Side chains at the interface of a minibinder and a KTSC domain protein

A methionine on a helix of the target lay at the middle of the binding site, with an asparagine beside it and several positively charged side chains around it. The target was a KTSC domain-containing protein from the Rhizobium/Agrobacterium group, and the binder was a helical miniprotein of 80 residues. Binding was never measured; every structure and outcome here was a computational prediction.

The target sequence was: MPDYLQCREAGEAGWELMRIHLRSKLIDSIEYDEMSFRMTVFMSNGQVREFCEVPVVVIADLCDASSPGNYYMRAIRNRYPAP

The starting binder sequence was: QSYEEALEDLGKEIAFLKAKLEEIDAGDREDEKIKVAERLEGLAELVEEAKNGEEPDYEIMMHIISELKQIAEIMEELAQ

Co-folded model of the target and the binder:
Amino acid sequence: MPDYLQCREAGEAGWELMRIHLRSKLIDSIEYDEMSFRMTVFMSNGQVREFCEVPVVVIADLCDASSPGNYYMRAIRNRYPAP
Amino acid sequence: QSYEEALEDLGKEIAFLKAKLEEIDAGDREDEKIKVAERLEGLAELVEEAKNGEEPDYEIMMHIISELKQIAEIMEELAQ
Repeated sequence: MPDYLQCREAGEAGWELMRIHLRSKLIDSIEYDEMSFRMTVFMSNGQVREFCEVPVVVIADLCDASSPGNYYMRAIRNRYPAP
Repeated sequence: QSYEEALEDLGKEIAFLKAKLEEIDAGDREDEKIKVAERLEGLAELVEEAKNGEEPDYEIMMHIISELKQIAEIMEELAQ
């Protein structure tokens, strides 16, 4: 299980947005906001795609996938609302 | 070449690579071989999903093509 859920510190009761780089020619990196359930996908071609209402388990599964690009195409693209 | 013919060809290429992968003796790199097998199976699922779509999906097709190129390169290295 990725460690990003476990790394939060409640200093001034704030949360830090984490950028996660993926081993994928399709996807360079993602950002996930645990407070709003918003995921931003930074595509390798420079496009930026945003998805709302993304459960944290989807982030974990994307990060653990043997092919993040395959997972994205199958489980994320066209499956969550855009802003 | 028609979209349906292109998907059929990609499906055949995936099947060919799966068979070729079985022939590779990866030695100490068996974990990498297993991951390649998982990637090939995932691509086969994407081809099936694309075949069931109501309209051509060129984004998923280009992704499959790109993945197959990467996999072929990895398999070439595993076979050394």

In the starting model, binder Leu46 on helix 2 and Glu59, Ile60 and His63 on helix 3 gathered around that methionine, target Met73. Binder Asp57, in the loop between those helices, paired with target Arg77. Each mutant was compared with the baseline, meaning the best design up to that point, and all mutations were in the binder.

The first mutant was Glu38Arg/Glu67Pro. Glu38, on helix 2, had grazed target Ser66, while Glu67, on helix 3, had hydrogen-bonded to target Ser67. The pair was predicted to be deleterious, and the model could not place the binder reliably. Proline may have disturbed the helix, and arginine added positive charge near a basic site, but their effects could not be separated.

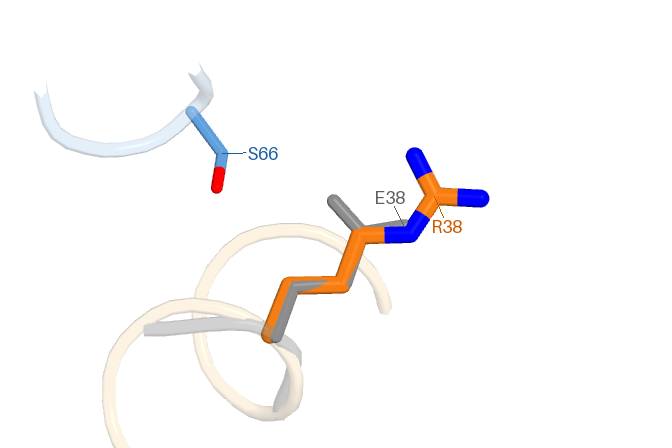
Glu38Arg is overlaid on the baseline pose near target Ser66, with the old side chain gray, the new one orange and the target residue blue. Dashes in these pictures mark polar contacts in a single prediction; the discussion ignores those that don't recur across predictions.

Glu67Gln replaced the same hydrogen-bonding partner of target Ser67 with an amide of similar size. Predicted affinity was lower, with no dependable binding arrangement. A carboxylate generally accepts hydrogen bonds more strongly than an amide, which may have mattered opposite the serine.

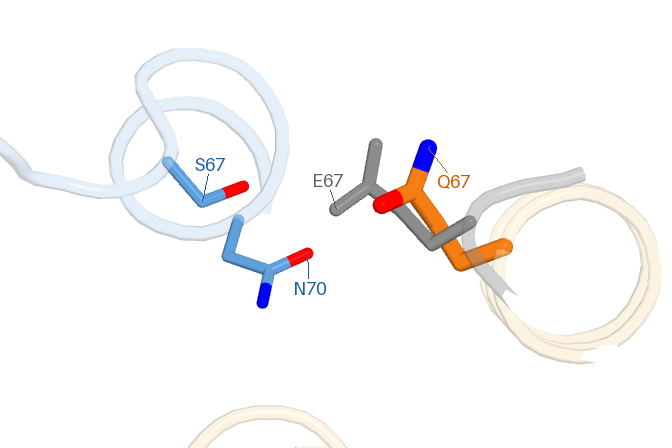
Glu67Gln is shown with target Ser67 and Asn70.

Leu46Asp changed the helix 2 leucine that rested against target Asn70, Met73 and Arg74. The modelled interface deteriorated, and the binder's position became uncertain. A short, charged aspartate was probably a poor cover for the nonpolar methionine, and costly to take out of water.

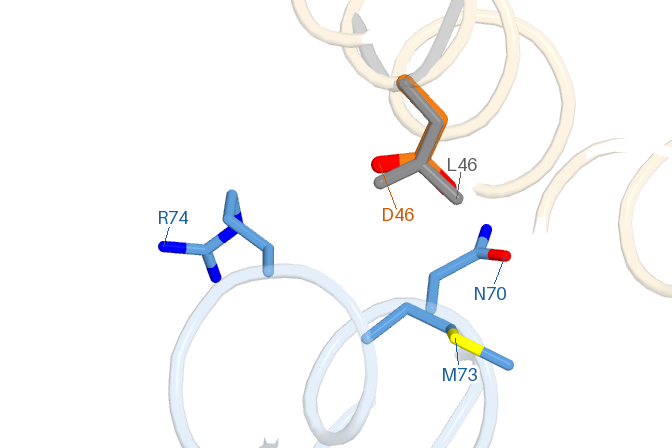
Leu46Asp is overlaid on the baseline pose beside target Asn70, Met73 and Arg74.

One turn earlier on that helix, Leu43His altered a residue that only brushed target Asn70. This mutant was less likely to bind, by the model, and gave no trustworthy complex. So light a contact explained little, though a rigid, polar ring may have been hard to accommodate.

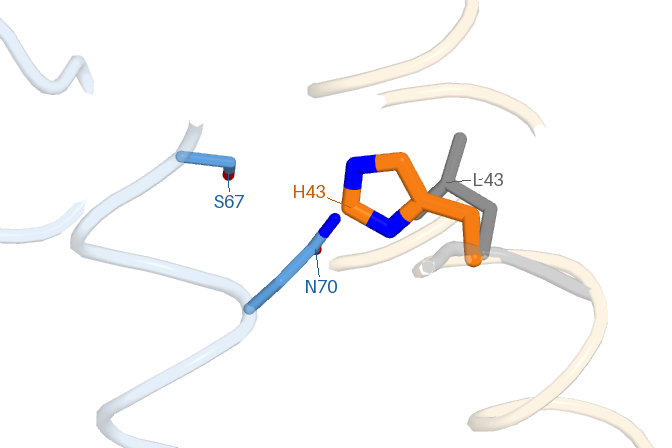
Leu43His is overlaid on the baseline pose near target Ser67 and Asn70.

Glu59Pro replaced a helix 3 glutamate that formed salt bridges with target Arg49 and Arg77 while leaning on Met73. Predicted affinity fell, and no clear docking emerged. Proline could not pair with either arginine and may also have strained the backbone.

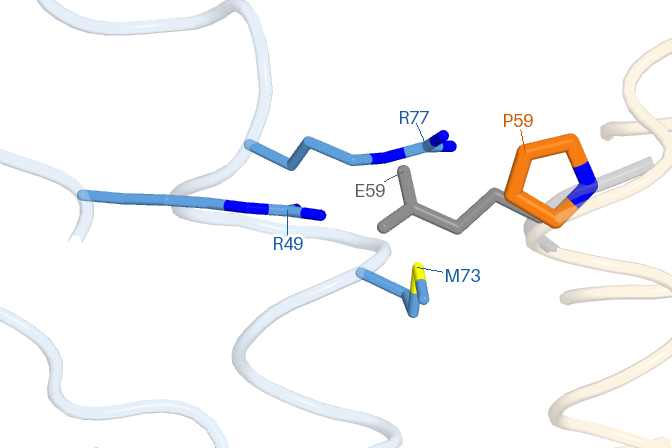
Glu59Pro is overlaid on the baseline pose with target Arg49, Met73 and Arg77.

His63Glu changed the helix 3 histidine that lay against target Gly69 and Met73 and hydrogen-bonded to Asn70. The mutation was predicted to be deleterious, leaving the new contacts unresolved. Glutamate could still make hydrogen bonds, but presumably could not reproduce the packing of a flat ring.

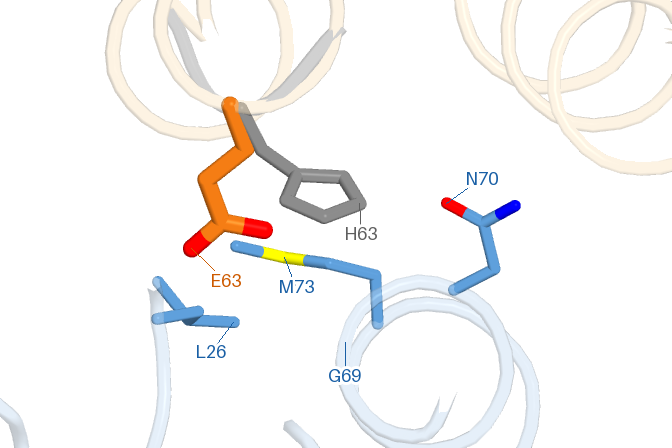
His63Glu is overlaid on the baseline pose among target Leu26, Gly69, Asn70 and Met73.

His63Leu offered a nonpolar side chain to the same patch of target Gly69, Asn70 and Met73. The modelled interface deteriorated, with no convincing placement of the binder. Taken with the glutamate result, this suggested that the position called for both ring packing and hydrogen bonding.

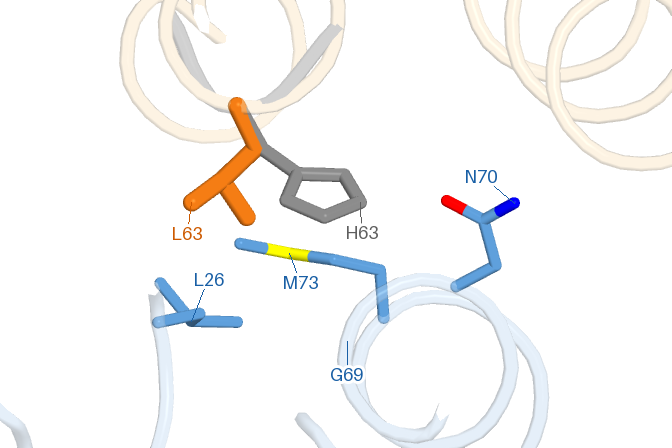
His63Leu is overlaid on the baseline pose among target Leu26, Gly69, Asn70 and Met73.

Glu59Met put a flexible, uncharged chain where glutamate had touched target Met73 and bridged Arg49 and Arg77. Predicted affinity was lower, and the complex was poorly defined. Because methionine suits helices well, the loss of charge seemed the simplest explanation shared with Glu59Pro.

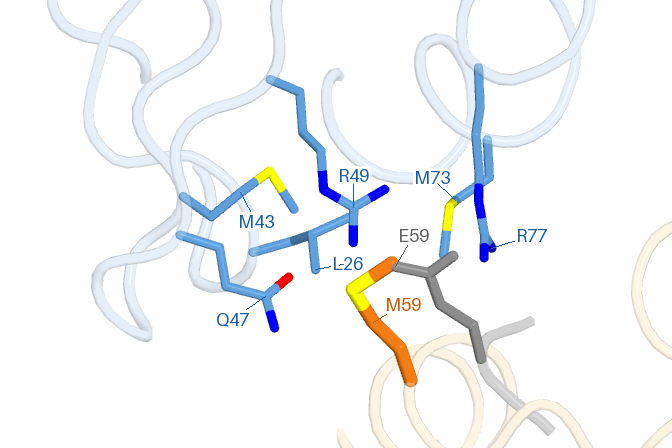
Glu59Met is shown with nearby target residues, including Arg49, Met73 and Arg77.

Arg39Glu/His63Leu combined two mutations. Arg39, on helix 2, had lightly touched target Ser66, Ser67 and Asn70, and His63 had engaged target Gly69, Asn70 and Met73. By the model, this mutant was less likely to bind, and its position was unsettled. His63Leu had been unfavorable alone, so the result said little about Arg39Glu.

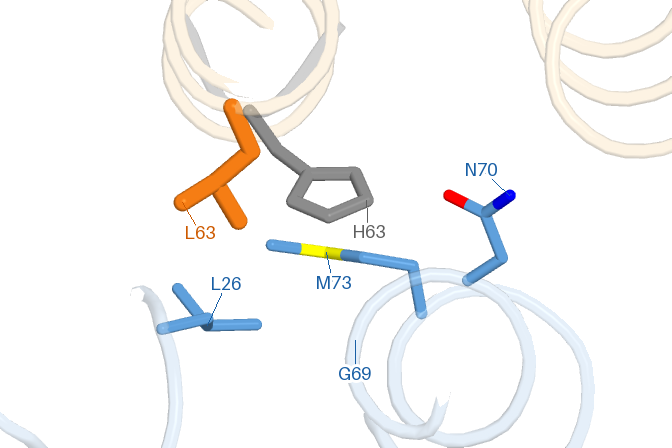
His63Leu from the double mutant is overlaid on the baseline pose with target Leu26, Gly69, Asn70 and Met73.

Farther along helix 3, Gln70Asp replaced a glutamine that lay against target Lys25. The modelled interface improved greatly. Aspartate kept that contact and added a salt bridge to the lysine, so charge pairing was the likely source of the gain. This mutant replaced the starting design as the baseline.

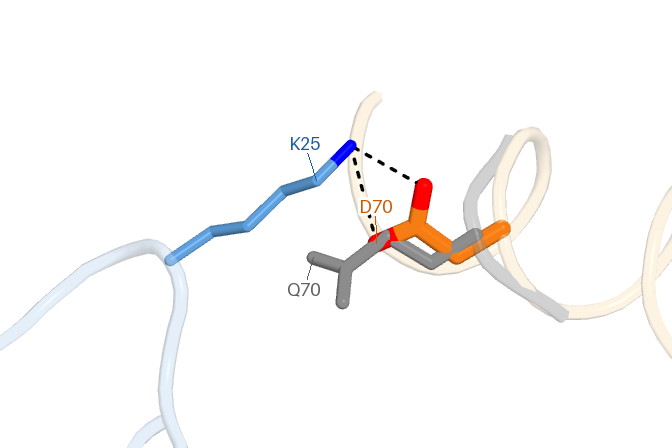
Gln70Asp is shown with target Lys25.

In Glu49Met/Ser66Asp, the helix 2 glutamate had formed a salt bridge with target Arg79, and the helix 3 serine had just reached target Lys25. Predicted affinity was much higher. Binder Met49 gave up the bridge and settled against target Arg74, while binder Asp66 made no consistent contact. Methionine may have suited the arginine's hydrocarbon stem, and aspartate may have complemented the basic surface from a distance, but neither was tested alone. Both joined the baseline.

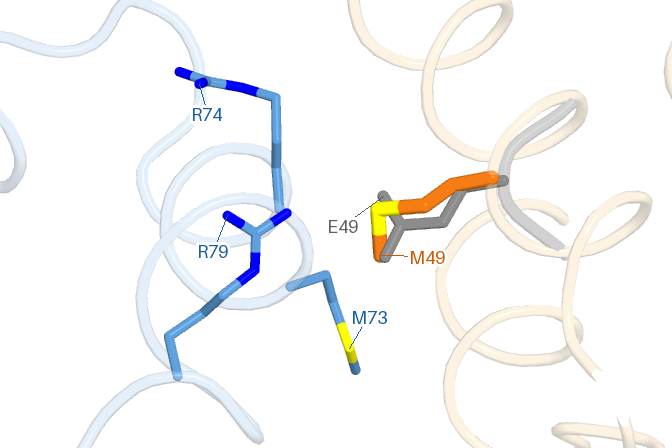
Glu49Met is shown with target Met73, Arg74 and Arg79.

Leu43Ala shortened the helix 2 leucine, which in this baseline pressed against target Asn70. It was predicted to be beneficial. Alanine only skimmed the asparagine, but binder Glu67 now packed against that residue and hydrogen-bonded to it, and binder Arg39 rested on target Ser67. A small side chain perhaps let its neighbors approach more closely, consistent with the earlier result for bulky histidine. Leu43Ala was carried forward.

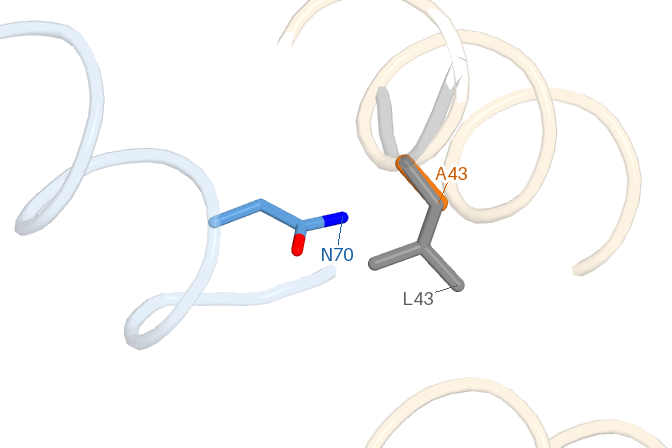
Leu43Ala is shown with target Asn70.

Glu45Leu changed a helix 2 glutamate that formed a salt bridge with target Arg74. The mutation was predicted to be neutral. Leucine hardly reached the arginine, suggesting that this bridge contributed little overall, perhaps because water competed for its charges. The baseline kept Glu45.

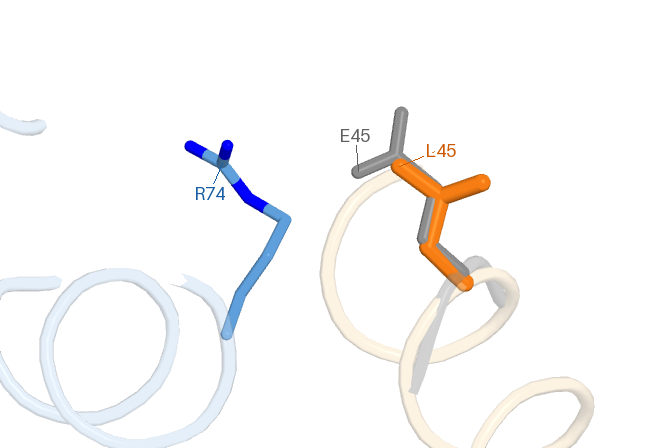
Glu45Leu is shown with target Arg74.

Leu46Glu returned to the leucine lying across target Asn70, Met73 and Arg74. The modelled interface deteriorated sharply. Glutamate still touched Asn70 and Met73, and hydrogen-bonded to the former, but lost Arg74. Contacts shifted elsewhere too: target Asn70 gained a backbone hydrogen bond from binder Gly42 but lost backbone-mediated ones with binder Arg39 and His63. As with aspartate, placing a charge against the methionine probably cost more than any new polar contact repaid.

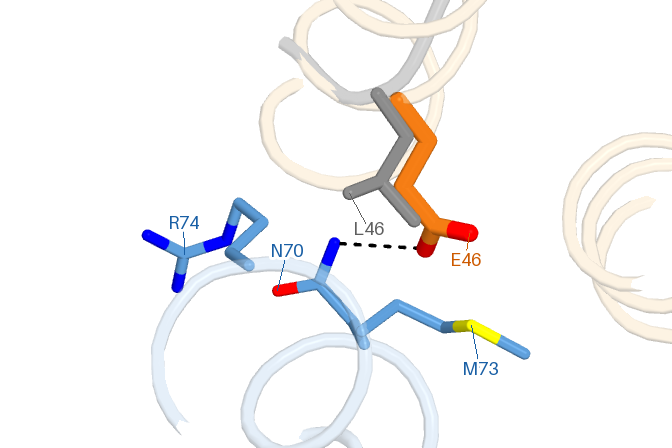
Leu46Glu is shown with target Asn70, Met73 and Arg74.

Leu46Ala/Met49Trp shrank that same leucine and enlarged the binder methionine that lay on target Arg74. This mutant was far less likely to bind, by the model, and yielded no reliable arrangement. Alanine may have left a gap over target Met73, or tryptophan may have crowded the arginine; the pair could not distinguish these explanations.

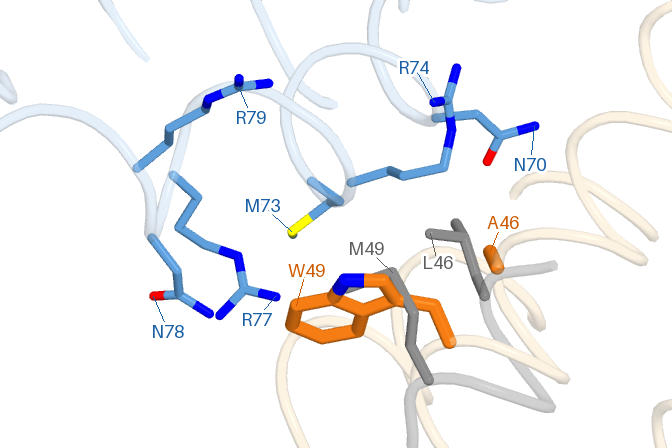
Leu46Ala/Met49Trp is shown with nearby target residues, including Asn70, Met73, Arg74 and Arg79.

Glu67Ser shortened the helix 3 glutamate, which by now hydrogen-bonded to target Ser67 and Asn70 and packed against the latter. Predicted affinity was much lower, and the binder could not be positioned with confidence. Serine lacked both reach and charge, and the earlier glutamine result suggested that reach alone was insufficient.

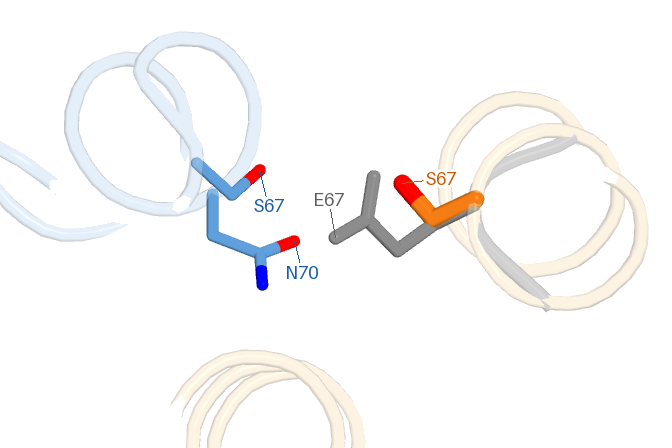
Glu67Ser is overlaid on the baseline pose with target Ser67 and Asn70.

Asp57Trp/His63Ser replaced the loop aspartate paired with target Arg77 and the histidine that contacted target Gly69, Asn70 and Met73. The combination was predicted to be strongly deleterious, with no well-defined complex. Losing the histidine ring was a plausible cause, given the other mutations there, although the missing charge or the bulk of tryptophan could also have contributed.

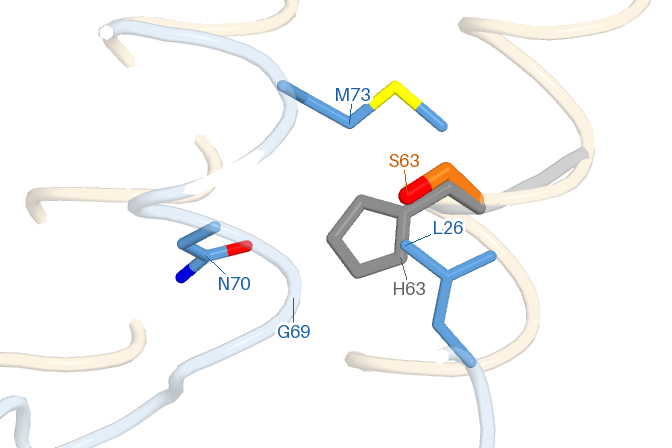
His63Ser is overlaid on the baseline pose among target Leu26, Gly69, Asn70 and Met73.

The best design overall was Leu43Ala/Glu49Met/Ser66Asp/Gln70Asp. Its interface was confidently modelled, and its predicted affinity was much higher than that of the starting binder.

Its sequence was: QSYEEALEDLGKEIAFLKAKLEEIDAGDREDEKIKVAERLEGAAELVEMAKNGEEPDYEIMMHIIDELKDIAEIMEELAQ

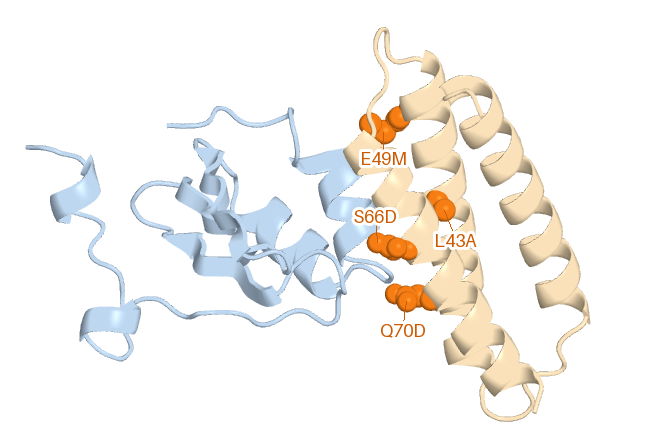
The whole final complex is shown with the target pale blue, the binder pale orange and the side chains that differ from the start as orange spheres.

What, then, did this target want from a binder? At the center, the predictions favored nonpolar cover for target Met73, supplied by binder Leu46 alongside the unmutated Ile60. They favored histidine at binder position 63, where it could both pack and hydrogen-bond to target Asn70, and a small alanine at binder position 43. Around that center they favored well-placed carboxylates: binder Glu59 for target Arg49 and Arg77, binder Glu67 for target Ser67 and Asn70, and binder Asp70 for target Lys25. Binder Met49 and Asp66 were supported only as a pair, Asp57 was never tested alone, and the Glu45 salt bridge appeared dispensable.

Negative charge therefore suited this basic site only in particular places. In the binder, the predictions argued against acids at positions 46 and 63, against trading the His63 ring for leucine, against a polar ring at position 43, and against giving up the glutamates at positions 59 and 67.